Substitutions in a nanobody designed against an SLH domain-containing protein

The target is an SLH domain-containing protein from Spirochaetota: MKKLTVILLLSGFSAVLWGQSNVFLDSFLEKDSADTGTSLLLLAQSLEELPLDAAPEDGYNWALEQDFAKYVETKSVDEPISLGLYYLALLKSYGVKGGLWFNWIGTPRQAVNEAAYMGYLDPSSLFYTRTMTPEEVLSAISYISADNYGGRK

The starting nanobody, numbered sequentially along its chain: EVQLQASGGGFVQPGGSLRLSCAASGSTFSFQAYGWFRQAPGKEREFVSAITPGPRGRSYYADSVKGRFTISRDNSKNTVYLQMNSLRAEDTATYYCAPVFLIPYRGEYDYWGQGTQVTVSS

Predicted structure:
């Protein structure tokens, strides 16, 4: 008990990182919808582009520097992220690092269609403007990062 | 906290079998991918196997273990398993499990915990 608390405080980098991986994700999952900032933060962290102690605003600002920025700049950090925006960000970011075909994916609608084709999305509901749940955001990034890692080996 | 819930290691003769378990805490298990990794003395940690979440799940294996090892998961127990058959001396290592989501993040070996020792010798 006391050692775990001390470790969290003393190793703020490592313990905060693990707290963000488990405790942070638990609190994220309790929300009704996935906010844009946190969703993009998790994406950037999965790619080692932001540290694990970064904040949702850092994820938003990271996305404003990407080639999908024009779809981000019209959104606020706190608003729920749409299916189309998240999968556009996901596929373009992992395409650069994972070798996915994305040069023809320029829109949120195209991203959702490609994700369904690749098996990342259940094709039963592909309305690209609908908002995502935290579970969907976590599942998507966990799936594609594992697929990318396993494919690289 | 570091994920330290890998278990099931032991001593086994060549050709034997072991089943490793990795129990995760928290509510995130069914949404995360998990991987098994191993490290022999004097060697770098290497990928063994991974399994993705969800009903469209996929399993991945290093070439050295394909056909001998099987990864699986049980969401009702928040547990990932590695069934290891036809064990060989070169499978001797400490085995670790971790969520795949964090692995690209520098391979944070300190958060891997102690792992579970598998020793294959006659």
């Amino acid at each position: 008990m006391k050692k775990l608390t001390v470790i969290l405080l003393l190793s703020g980098f490592s313990a905060v990182l693990w707290g963000q991986s488990n405790v942070f994700l638990d609190s994220f999952l309790e929300k009704d919808s996935a906010d844009t900032g946190t969703s993009l933060l998790l994406l950037a962290q999965s790619l080692e582009e932001l540290p694990l102690d970064a904040a949702p605003e850092d994820g938003y600002n990271w996305a404003l520097e990407q080639d999908f920025a024009k779809y981000v700049e019209t959104k606020s950090v706190d608003e729920p992220i749409s299916l189309g925006l998240y999968y556009l960000a996901l596929l373009k970011s992992y395409g650069v690092k994972g070798g996915l075909w994305f040069n023809w994916i320029g829109t949120p609608r195209q991203a959702v269609n490609e994700a369904a084709y690749m098996g990342y999305l259940d094709p039963s509901s592909l309305f690209y403007t609908r908002t995502m749940t935290p579970e969907e955001v976590l599942s998507a990034i966990s799936y594609i990062s594992a697929d990318n890692y396993g494919g690289r080996k | 906290e570091v994920q330290l819930q890998a278990s099931g290691g032991g001593f086994v003769q060549p050709g034997g079998s072991l089943r490793l378990s990795c129990a995760a805490s928290g509510s995130t298990f069914s949404f995360q991918a998990y991987g098994w990794f191993r490290q022999a003395p004097g060697k770098e940690r290497e990928f063994v196997s991974a399994i993705t979440p969800g009903p469209r799940g996929r399993s991945y294996y290093a070439d050295s273990v394909k056909g001998r090892f099987t990864i699986s998961r049980d969401n009702s127990k928040n547990t990932v398993y590695l069934q290891m058959n036809s064990l060989r001396a070169e499978d001797t290592a400490t085995y670790y499990c971790a969520p795949v989501f964090l692995i690209p993040y520098r391979g944070e070996y300190d958060y891997w915990g102690q792992g579970t020792q598998v020793t294959v010798s006659s």

Every structure and binding change here is a computed prediction, not an experimental observation.

Problem 1. What happens when the nanobody changes phenylalanine 31 to tryptophan and glutamine 32 to leucine in CDR1, and valine 100 to isoleucine in CDR3?

Solution. The variant comes out ahead in the prediction and becomes the parent, the design on which further trials build. Trp31 trades target Leu29 and Leu138 for Glu136 and Ser139, while Leu32 only grazes Ser142. The larger Ile100 covers target Ser145 as well as Ala146, and its backbone hydrogen-bonds to Ser142. No substitution can be credited alone.

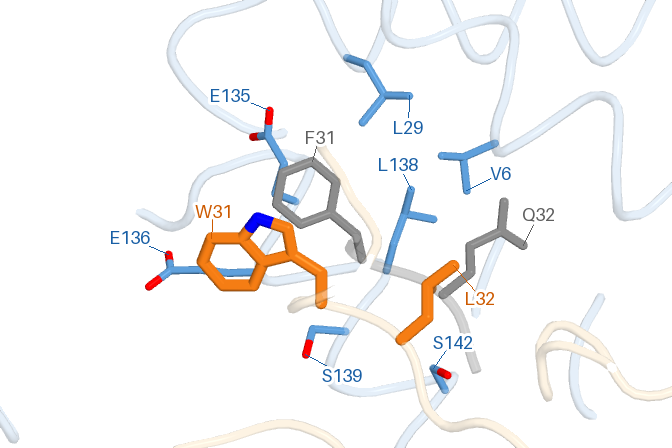
Phenylalanine 31 to tryptophan and glutamine 32 to leucine, old side chains gray and new orange, with target Glu135, Leu138 and Ser139 in blue. Each close-up shows one of several predicted models, with close polar atoms joined by dashes; some don't hold up in repeat predictions, and the text doesn't count them.

Problem 2. How do alanine 33 to leucine (CDR1) and tyrosine 105 to threonine (CDR3) fare?

Solution. They score far below the parent and are dropped. Originally, Ala33 makes a backbone hydrogen bond to target Ser142, and Tyr105 meets target Leu52. Leucine may crowd that close backbone approach, but the variant cannot be placed reliably.

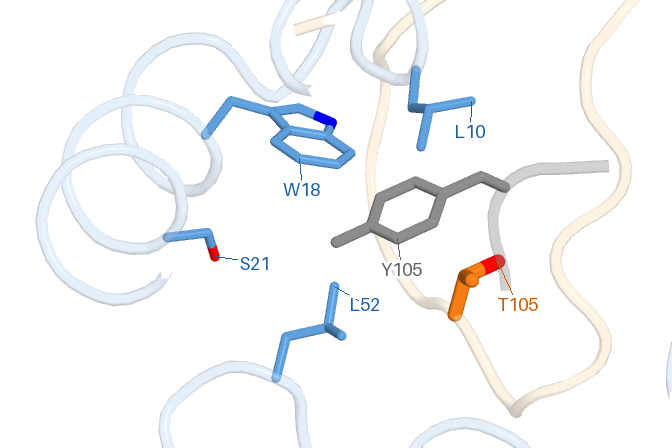
Tyrosine 105 to threonine, overlaid on the parent's pose, with target Trp18 and Leu52.

Problem 3. What about arginine 56 to glycine (CDR2), with isoleucine 100 to valine and tyrosine 105 to tryptophan (CDR3)?

Solution. By the model, binding is less likely, so the parent stays. Gly56 loses hydrogen bonds to target Ala116 and Tyr143, a plausible cost. Val100 keeps isoleucine's partners, while Trp105 moves onto target Leu25, Leu42 and Leu138.

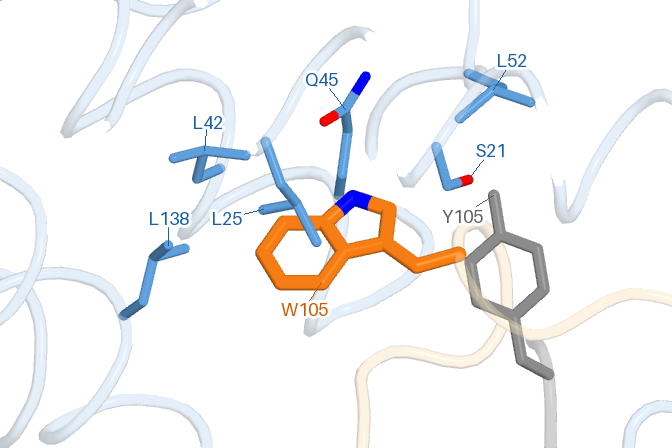
Tyrosine 105 to tryptophan, the parent overlaid on the new pose, with target Leu25, Leu42 and Leu138.

Problem 4. What follows from leucine 32 to glycine and tyrosine 105 to glutamate?

Solution. The pair comes out behind in the prediction and is discarded. Charged Glu105 gives up the nonpolar contact with target Leu52. Binder Trp31 and Ala33 lose their backbone hydrogen bonds to target Ser139 and Ser142, perhaps because glycine loosens CDR1.

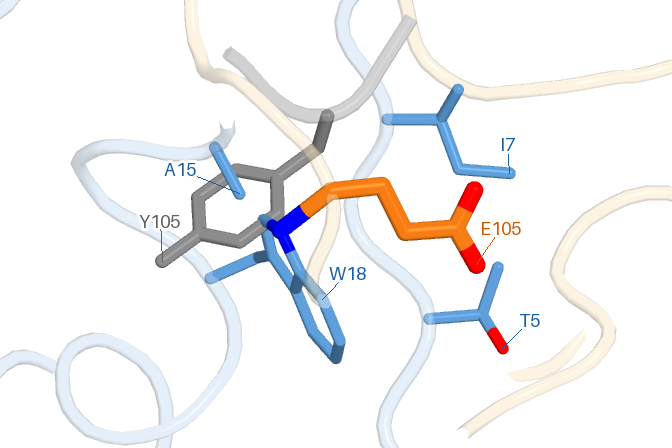
Tyrosine 105 to glutamate, the parent overlaid on the new pose, with target Ala15 and Trp18.

Problem 5. How does the design respond to leucine 32 to threonine, threonine 52 to tyrosine and phenylalanine 101 to tryptophan, one in each CDR?

Solution. It scores far below the parent, which stands. There, Thr52 rests against target Tyr143 and Phe101 against target Leu138. Bulkier replacements might not fit, but no dependable structure is available to check.

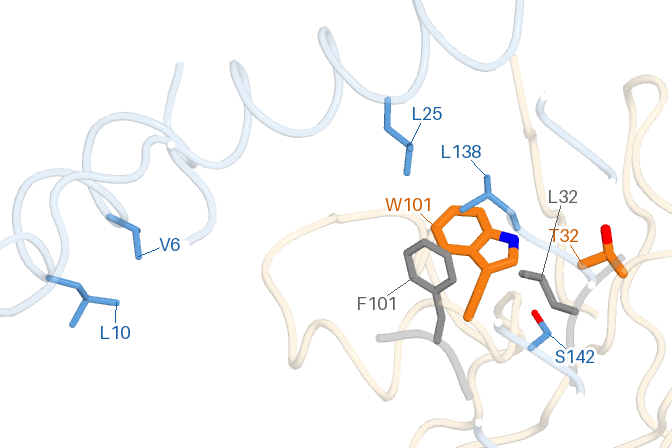
Phenylalanine 101 to tryptophan and leucine 32 to threonine, with target Leu138 and Ser142.

Problem 6. What do glycine 26 to aspartate (CDR1) and leucine 102 to phenylalanine (CDR3) do?

Solution. The prediction is about level, and neither is kept. Binder position 26 has no stable partner either way, while position 102 exchanges target Ser46 for Ser145.

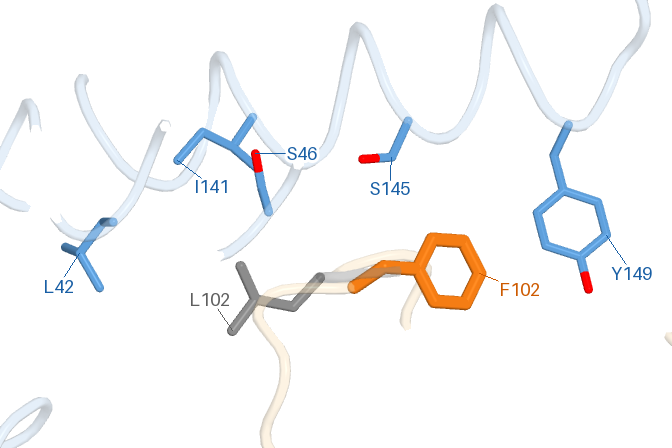
Leucine 102 to phenylalanine, with target Ser46 and Ser145.

Problem 7. Within CDR2, what comes of proline 53 to threonine and arginine 56 to alanine?

Solution. The variant is far less likely to bind, by the model, and is set aside. Thr53 only brushes target Tyr143, against which proline nestles, and Ala56 loses the hydrogen bonds to target Ala116 and Tyr143. The loop may sacrifice both rigidity and polar anchoring.

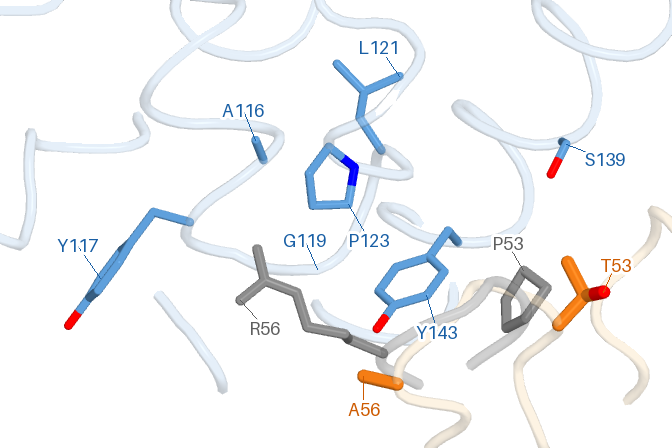
Arginine 56 to alanine and proline 53 to threonine, with target Ala116, Gly119 and Tyr143.

Problem 8. Within CDR3, how do isoleucine 103 to valine and tyrosine 111 to isoleucine fare?

Solution. They score about even with the parent, which remains. Val103 reaches target Tyr149, and binder position 111 stays unengaged. Trp31 shifts from target Glu136 and Ser139 to Leu29 and Leu138, so gains and losses may cancel.

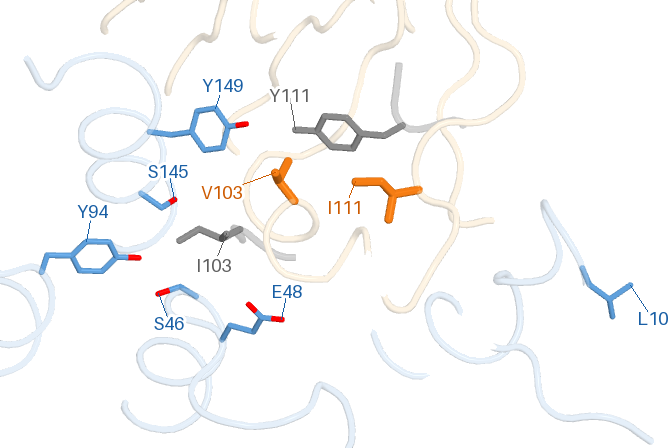
Isoleucine 103 to valine and tyrosine 111 to isoleucine, with target Ser145 and Tyr149.

Problem 9. What is the effect of tryptophan 31 to aspartate with tyrosine 105 to tryptophan?

Solution. This trial falls behind in the prediction and is not carried forward. Asp31 retains the backbone hydrogen bond to target Ser139 but loses the ring's packing, and target Glu135 and Glu136 may repel its charge. Trp105 finds no lasting partner here.

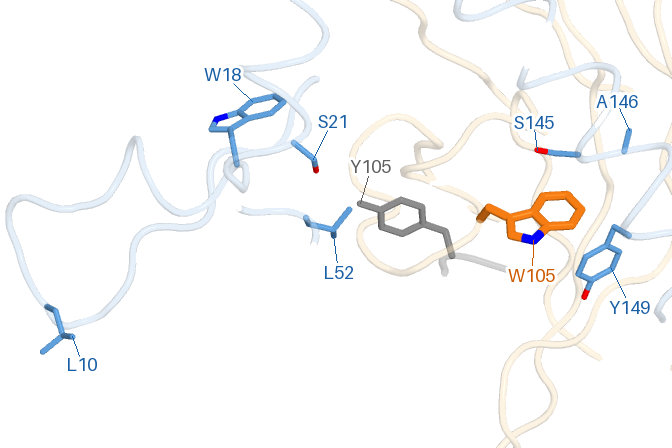
Tyrosine 105 to tryptophan, with target Trp18, Leu52 and Tyr149.

Problem 10. And tryptophan 31 to phenylalanine with isoleucine 103 to proline?

Solution. Predicted binding is essentially unchanged, so the parent stays. Phe31 preserves aromatic contact with target Glu135 and Ser139, swapping Glu136 for Leu138. Pro103 merely skims target Ser46.

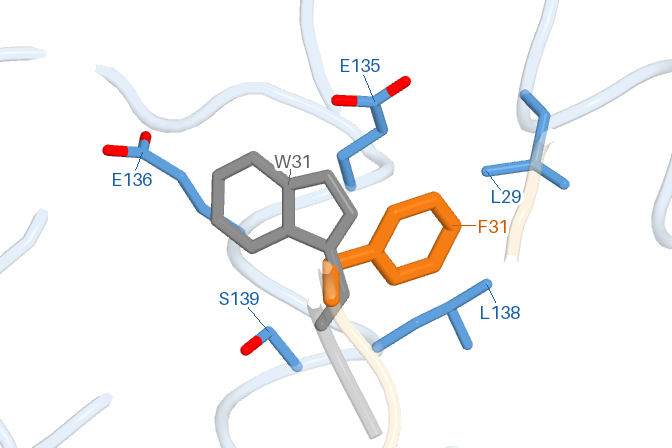
Tryptophan 31 to phenylalanine, with target Glu135, Leu138 and Ser139.

Problem 11. What happens with arginine 56 to leucine and glycine 57 to methionine in CDR2?

Solution. The variant roughly ties with the parent and is not adopted. Leu56 lies against target Gly119 and keeps the backbone hydrogen bond to Tyr143, while Met57 makes no persistent contact. Glycine and alanine at 56 both lose that bond, suggesting it matters more than arginine's charge.

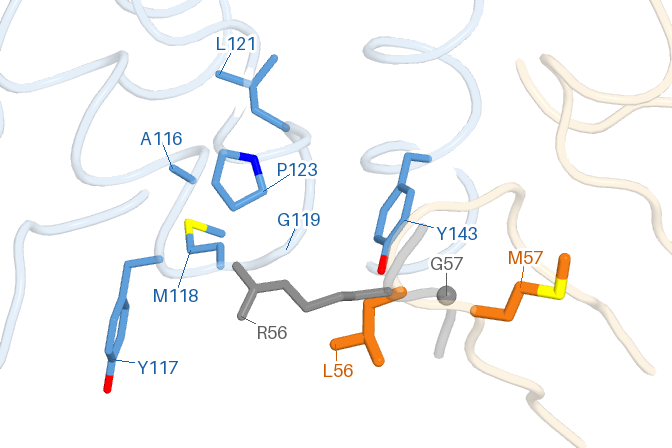
Arginine 56 to leucine and glycine 57 to methionine, with target Gly119 and Tyr143.

Problem 12. Where do serine 27 to glutamate (CDR1) and threonine 52 to proline (CDR2) lead?

Solution. The design scores below the parent, and both are dropped. Binder position 27 remains unengaged, and Pro52 still meets target Tyr143. The cost may be indirect: the pose shifts, and binder Arg58 loses its hydrogen bond to the backbone of target Met118.

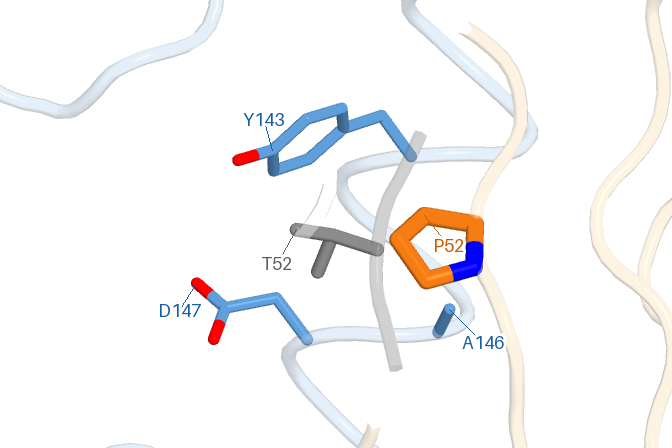
Threonine 52 to proline, with target Tyr143, Ala146 and Asp147.

Problem 13. How about proline 53 to isoleucine with isoleucine 100 to threonine?

Solution. This pair comes out far behind in the prediction, leaving the parent in place. Pro53 may help shape CDR2 against target Tyr143, and polar threonine may suit target Ala146 poorly. The variant's placement is too uncertain to confirm either idea.

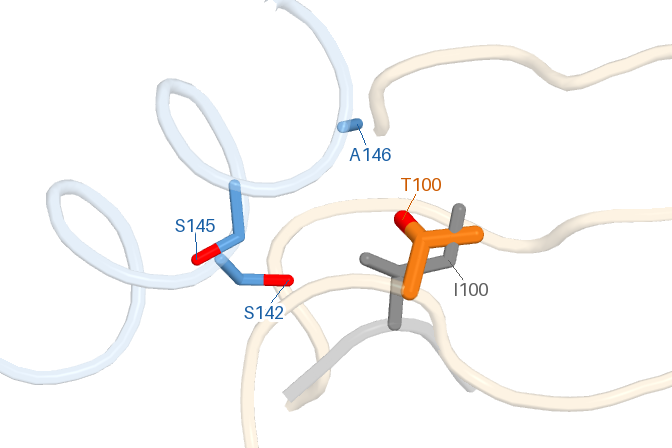
Isoleucine 100 to threonine, overlaid on the parent's pose, with target Ser142, Ser145 and Ala146.

Problem 14. What results from tryptophan 31 to phenylalanine (CDR1) and arginine 106 to serine (CDR3)?

Solution. The variant is more likely to bind, by the model, and becomes the parent. Phe31 leaves target Glu136 and gains Leu29 and Leu138, natural partners for a nonpolar ring. Ser106 gives up contact with target Tyr149. Since Phe31 also appears in the level result of trial 10, it cannot take sole credit.

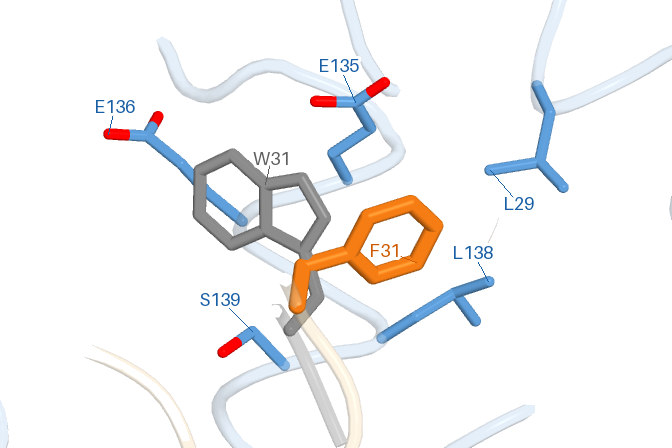
Tryptophan 31 to phenylalanine, with target Leu29, Glu135 and Leu138.

Problem 15. In CDR3, what do phenylalanine 101 to proline and proline 104 to serine bring?

Solution. They score above the parent, and both are kept. Pro101 leaves target Leu138, keeps Ile141 and adds Ser142 and Ser145, while Ser104 releases target Glu48. In the shifted pose, binder Arg56 hydrogen-bonds to the backbone of target Gly119, and binder Arg58 forms a salt bridge with target Asp147. A reshaped CDR3 may let the whole nanobody settle better.

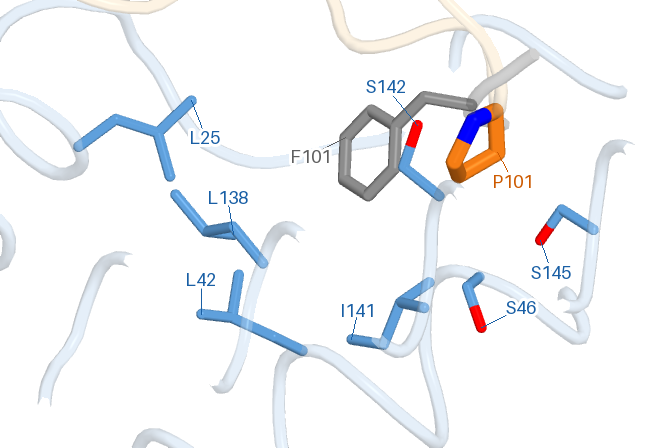
Phenylalanine 101 to proline, with target Ile141, Ser142 and Ser145.

The best design overall comes from trial 15 and is far ahead of the start in the prediction, with a confidently modelled interface. It carries Leu32, Ile100, Pro101, Ser104 and Ser106, with Phe31 restored.

Its sequence: EVQLQASGGGFVQPGGSLRLSCAASGSTFSFLAYGWFRQAPGKEREFVSAITPGPRGRSYYADSVKGRFTISRDNSKNTVYLQMNSLRAEDTATYYCAPIPLISYSGEYDYWGQGTQVTVSS

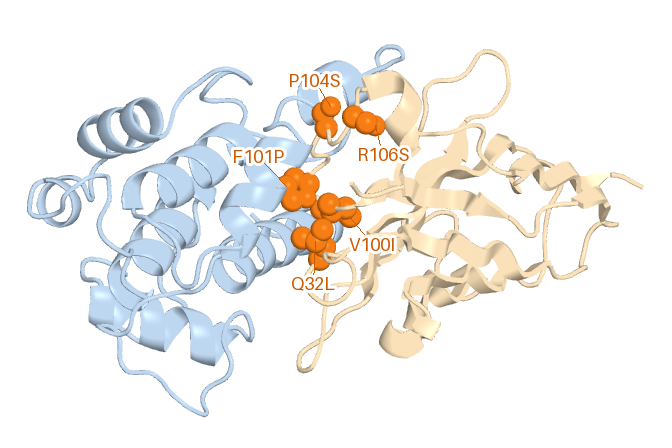
The final complex, target pale blue and binder pale orange, with side chains that differ from the start as orange spheres.

The predictions favor a binder that follows the target's helical surface from Glu135 to Gly150. Binder position 31 suits an aromatic ring, with phenylalanine reaching target Leu29 and Leu138, and nonpolar Leu32 also meets Leu138. Small Ala33 and hydrophobic Ile100 make backbone hydrogen bonds to target Ser142, with compact Pro101 alongside.

In CDR2, they favor Thr52 and Pro53 against target Tyr143, a residue at 56 that preserves the backbone bond to it (arginine or leucine), and positive Arg58 facing target Asp147. The binder's framework aromatics, never varied, complete the interface: Phe37 and Phe47 cover target Tyr149, and Tyr60 hydrogen-bonds to target Asp147.

The choices to avoid are inferred from combined substitutions. In the binder, the predictions disfavor aspartate at 31, glycine at 32, added bulk at 33, 52 or 101, proline at 52, replacing Pro53, very small residues at 56 and polar threonine at 100.